Q: An arginine sits in a loop just past a helix of the target, a DUF3892 domain-containing protein from a Chloroflexota bacterium. The binder is an antibody Fv, with its heavy chain (HC) and light chain (LC) each numbered sequentially.

Target: MEAGRATPSETMRQSIRVECIVRTDRVSPHYRIRAIGGRSREGEPWRLSEEAAIAAIENERATFYVEWPKGRRLDIVVGQGLGKTYLKAERDGESPETLLGLPDCG

Starting Fv: VH: EVQLLESGGGLVQPGGSLRLSCAASGFTFSSIYMAWVRQAPGKGLEWVSRINADGNKKHYADSVKGRFTISRDNSKNTLYLQMNSLRAEDTAVYYCAGEVLLKGPGSPININSAILHWGQGTLVTVSS VL: DIQMTQSPSSLSASVGDRVTITCRASQSVDDDLAWYQQKPGKAPKLLIYKASNLYTGVPSRFSGSGSGTEFSLTISGLQPDDFATYYCQQLFRLPFTFGQGTKVEIK

How does the antibody meet that arginine?

A: It is target R61, which forms a salt bridge with LC D32 and hydrogen bonds with HC S113 and the backbones of HC I111 and LC L91. These structures and all the binding effects, however plausible, are predicted and not measured.

Q: With that design as the baseline, what does HC S31L in CDR-H1 do?

A: It is predicted to be harmless, with no real gain. The serine only grazes target M12, and the leucine finds no lasting partner. The baseline stands.

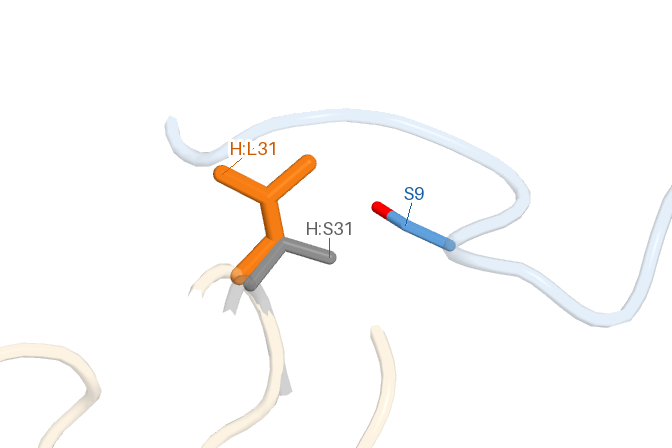
HC S31L is shown near target S9, with the old side chain gray, the new one orange and target residues blue. The close-ups each come from a single predicted structure, whose polar contacts are dashed; only those that persist from model to model count as bonds in the text.

Q: What about HC N52E in CDR-H2?

A: This mutant is far less likely to bind, by the model. The asparagine just brushes target E60. The glutamate gains a salt bridge with target R13 but presses its charge against E60, and HC Y33 loses its packing there. Repulsion probably outweighs the new pairing.

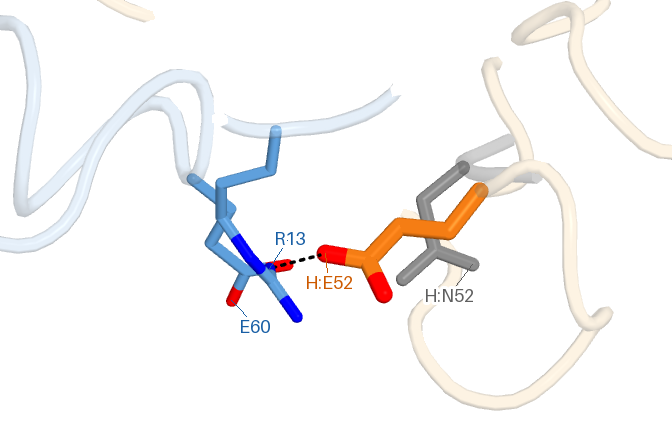
HC N52E is shown with target R13 and E60.

Q: And HC I109W in CDR-H3?

A: The swap is predicted to destabilize the complex. The isoleucine rests on target I16 and W46, and tryptophan also reaches L48 and F64. However, HC I111 comes off L48, and the hydrogen bonds from HC N110 to target Q14 and HC S113 to target R61 disappear. The big ring seems to displace its neighbors.

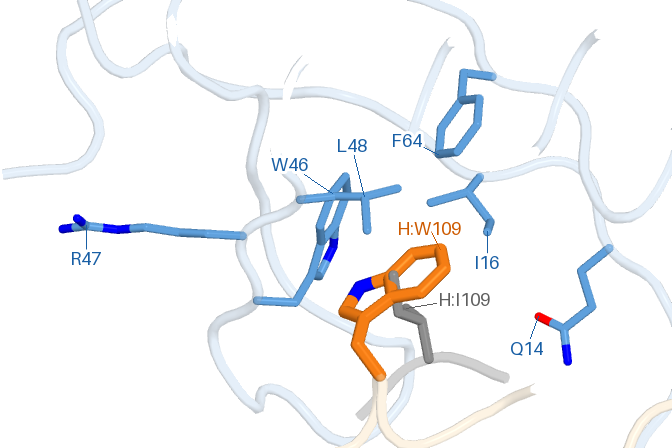
HC I109W is shown among target I16, W46, L48 and F64.

Q: How does HC K57I in CDR-H2 fare?

A: It is predicted to be harmful. Both side chains lie against target E60, but only lysine makes a salt bridge, so the loss of charge is the likely cost.

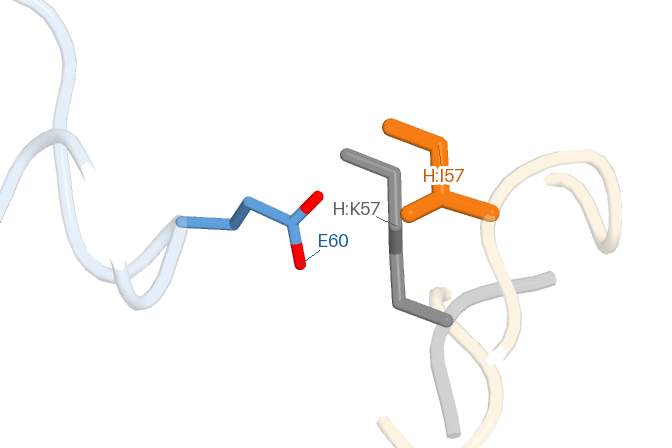
HC K57I is shown beside target E60.

Q: What happens with HC N110L in CDR-H3?

A: Binding becomes less likely, by the model. The backbone hydrogen bond to target Q14 survives, and leucine adds side-chain contact with it. Yet HC S113 loses its bond to target R61, and LC F92 leaves target E51, suggesting a disturbance that spreads beyond the loop.

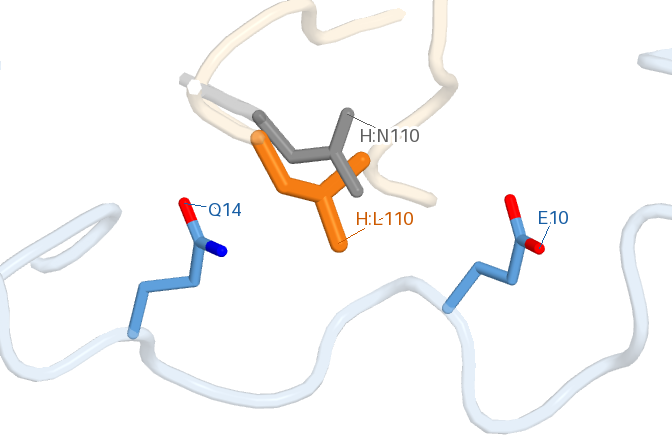
HC N110L is shown with target E10 and Q14.

Q: And HC N110R, at the same position?

A: This is also predicted to be harmful. The backbone still bonds to target Q14, but arginine adds no contact and the antibody sits differently. Since both longer side chains fare worse, the compact asparagine may suit the loop's shape.

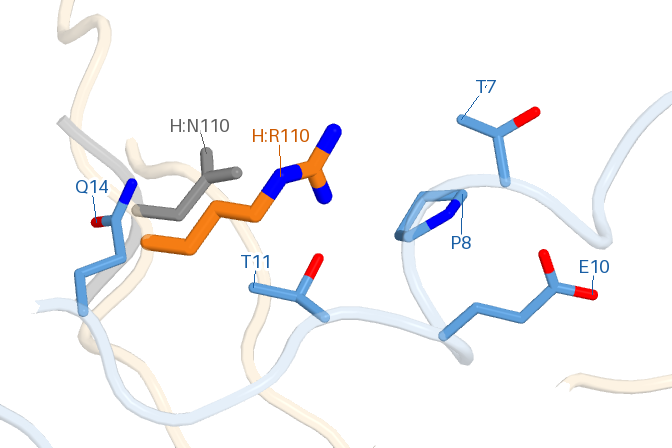
HC N110R is shown near target E10, T11 and Q14.

Q: What does HC R50H in CDR-H2 do?

A: It is predicted to destabilize the complex severely. The arginine hydrogen-bonds to the backbone of target N59 and pairs with target E60. Histidine is shorter and mostly neutral, so it presumably cannot do the same job. The model finds no reliable arrangement for this mutant, leaving its contacts unknown.

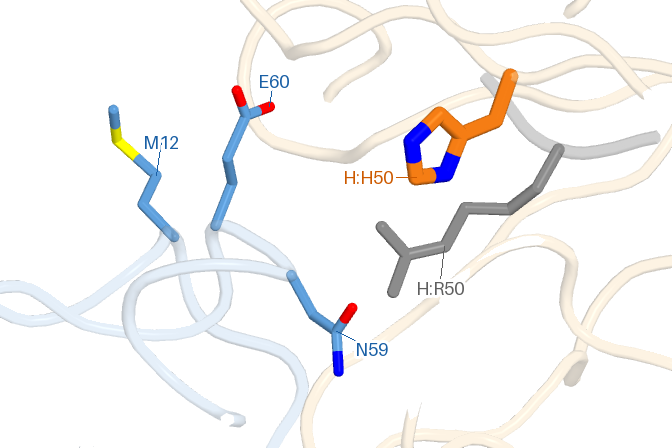
HC R50H is shown with target M12, N59 and E60.

Q: How about LC D30S in CDR-L1?

A: The mutant is more likely to bind, by the model, and becomes the baseline. The aspartate skims target S49 and A52, while serine has no consistent partner. LC Y55 gains contact with target P8 and LC L94 with target N59, although hydrogen bonds to target Q14 and R61 drop out. Removing an acid near the helix carrying target E51 may help, but the contacts do not establish that.

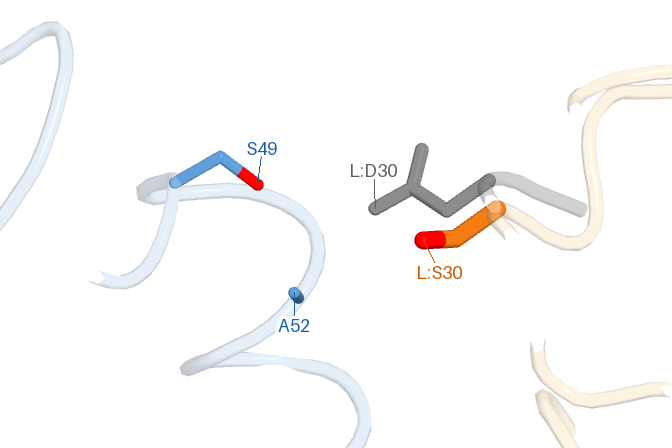
LC D30S is shown near target S49 and A52.

Q: On that baseline, what does HC Y33F in CDR-H1 do?

A: It is predicted to stabilize the complex and is carried forward. The ring still lies against target R13 and E60, giving up the hydroxyl's bond to the E60 backbone. HC N52 now bonds to E60, HC I109 reaches target L48, and HC N110 regains target Q14. Some links go, including the salt bridges from HC R50 to E60 and HC E99 to R13. The ring appears to matter more than its hydroxyl.

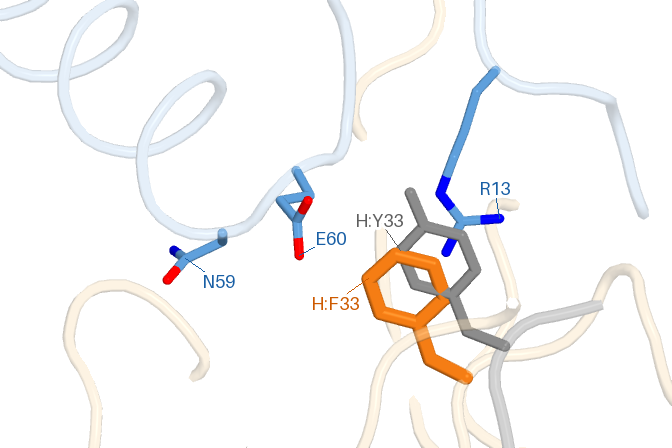
HC Y33F is shown with target R13, N59 and E60.

Q: What about LC Y55Q in CDR-L2?

A: The prediction is that it is harmful. Tyrosine lightly touches target T7 and S9, and glutamine only grazes P8. The antibody moves, and packing is lost between HC I109 and target L48 and between HC S113 and target R61. The ring may help position CDR-H3.

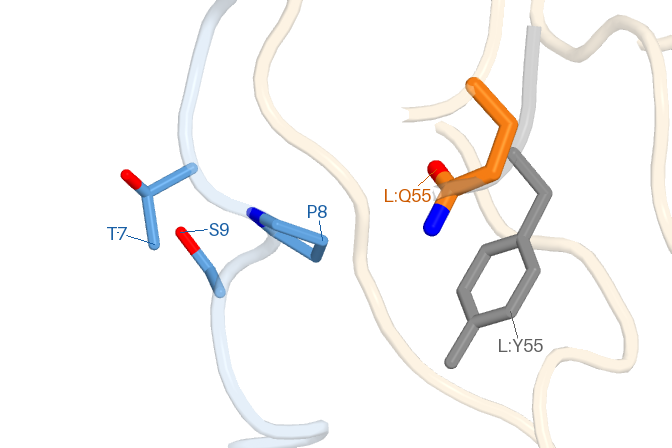
LC Y55Q is shown beside target T7, P8 and S9.

Q: And HC A53E in CDR-H2?

A: By the model, this mutant is less likely to bind. Alanine has no regular partner, whereas glutamate forms a salt bridge with target R13, and HC R50 pairs with target E60 again. But HC F33 loses R13, HC N52 loses its bond to E60, and HC I111 leaves target A56. Recruiting R13 seems to cost more than it returns.

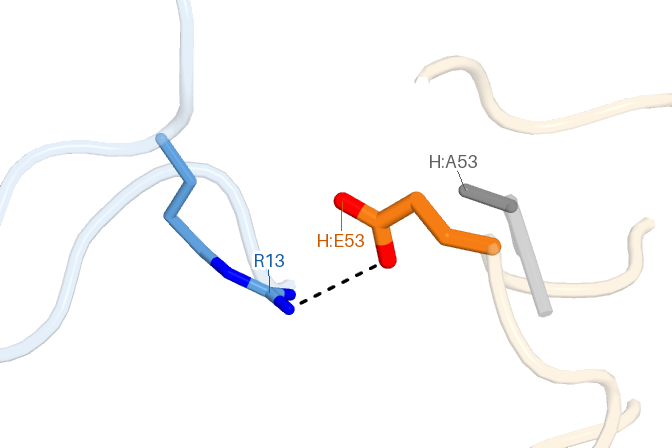
HC A53E is shown with target R13.

Q: How does HC I109T fare?

A: It is predicted to destabilize the complex. Threonine keeps target W46 and L48 but misses I16, and HC N110 loses target T11 and Q14. Taken with the tryptophan result, this suggests that the hydrophobic patch suits a medium-sized nonpolar side chain.

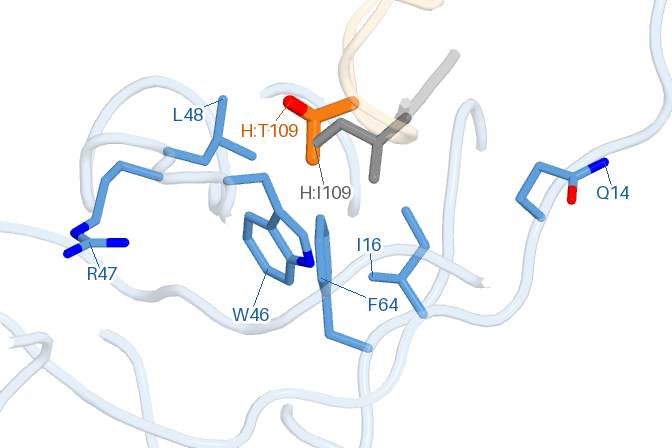
HC I109T is shown among target I16, W46 and L48.

Q: What does HC K103S in CDR-H3 change?

A: Very little, as it is predicted to be harmless. Either residue bonds to target S9 backbone to backbone, which needs no particular side chain. HC I109 slips off target L48, and the baseline keeps its lysine.

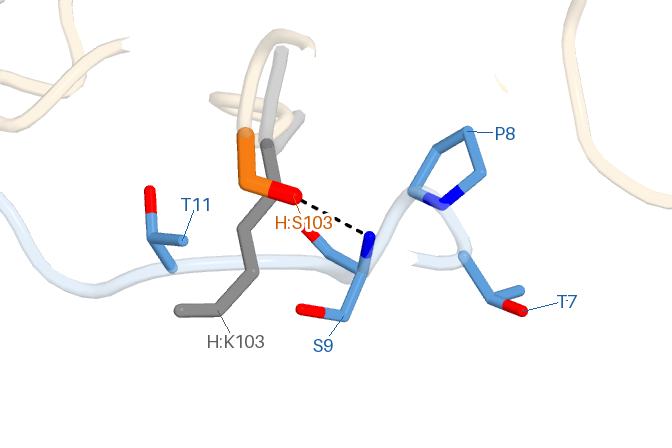
HC K103S is shown near target S9 and T11.

Q: And HC I115L, further along that loop?

A: Binding is about equally likely, by the model, so the baseline stays. Neither isomer holds the target. LC Y55 picks up target P8, while HC N110 lets go of target T11.

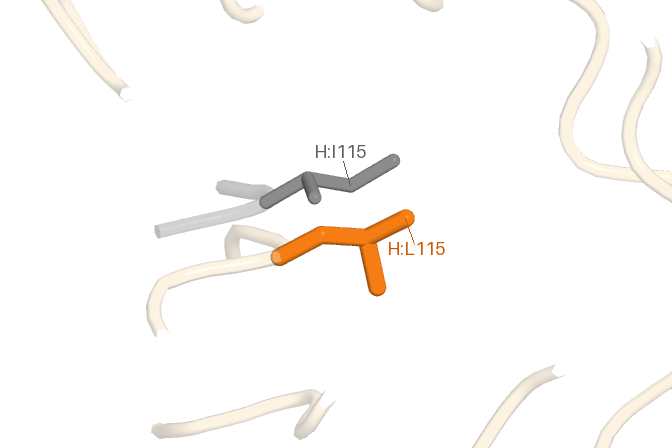
HC I115L is shown with no target residue close enough to draw.

Q: What about LC N53S in CDR-L2?

A: This swap is predicted to be helpful and joins the baseline. Neither residue makes lasting contact with the target, so the contacts leave the gain unexplained.

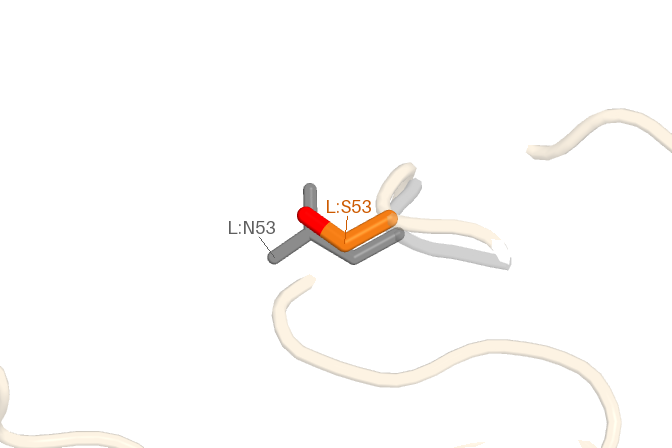
LC N53S is shown with no target residue within drawing range.

Q: How does LC T56P in the same loop do?

A: It is predicted neither to stabilize nor to destabilize the complex appreciably. Threonine brushes target P8 and S9, and proline settles against S9, but the swap is not kept.

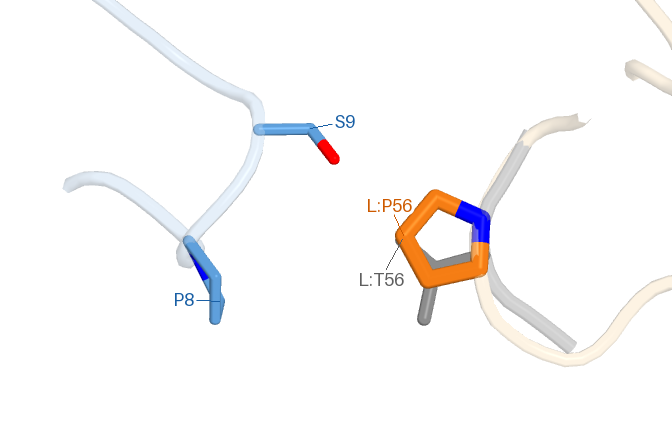
LC T56P is shown beside target P8 and S9.

Q: And HC S113T in CDR-H3?

A: It is predicted to be very harmful. In this baseline the serine both touches and hydrogen-bonds to target R61, while threonine only touches it. The antibody repositions, with HC K103 losing target S9 and HC I109 losing target L48. The extra methyl probably crowds the space around R61.

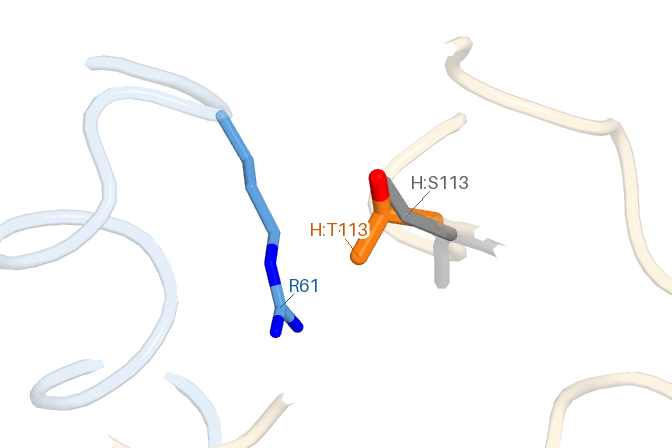
HC S113T is shown with target R61.

Q: Which design comes out best overall?

A: The one with HC Y33F and LC D30S/N53S, which is far more likely to bind than the starting Fv, by the model. Its predicted interface is a confident one.

Final Fv: VH: EVQLLESGGGLVQPGGSLRLSCAASGFTFSSIFMAWVRQAPGKGLEWVSRINADGNKKHYADSVKGRFTISRDNSKNTLYLQMNSLRAEDTAVYYCAGEVLLKGPGSPININSAILHWGQGTLVTVSS VL: DIQMTQSPSSLSASVGDRVTITCRASQSVSDDLAWYQQKPGKAPKLLIYKASSLYTGVPSRFSGSGSGTEFSLTISGLQPDDFATYYCQQLFRLPFTFGQGTKVEIK

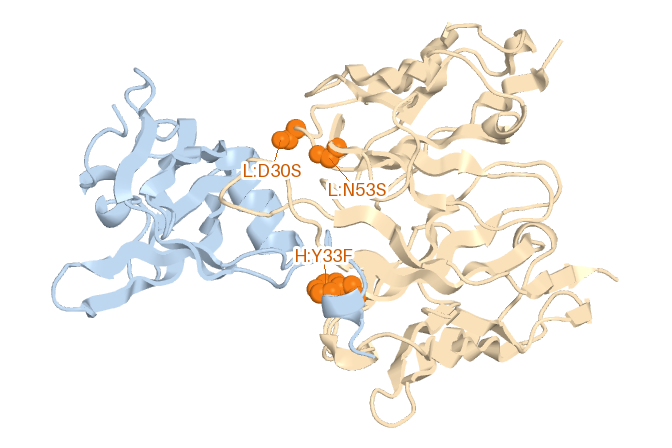
The whole final complex is shown with the target pale blue, the binder pale orange and the changed side chains as orange spheres.

Q: So what does this target want from a binder?

A: The predictions favor a close polar fit around target R61, with an acid at LC D32, a small hydroxyl at HC S113, and backbone bonds from HC I111 and LC L91. At target N59 and E60, they favor the long HC R50, neutral HC N52, basic HC K57 and a plain aromatic ring at HC F33.

Target I16, W46 and L48 suit a medium hydrophobic residue, HC I109, next to a compact HC N110. HC L101 through K103 follow target S9 to T11, partly through backbone bonds, with LC Y55 alongside. LC F92 and F96 cover the target helix from E51 to N59, though they go untested. At the edge, serine is favored at LC positions 30 and 53.

The predictions argue against acids in CDR-H2 near target E60, even when they pair with target R13, and against added bulk at HC positions 109, 110 and 113. They also disfavor shortening HC R50 or I109 and losing the LC Y55 ring. An added contact is a poor bargain when it dislodges those around it.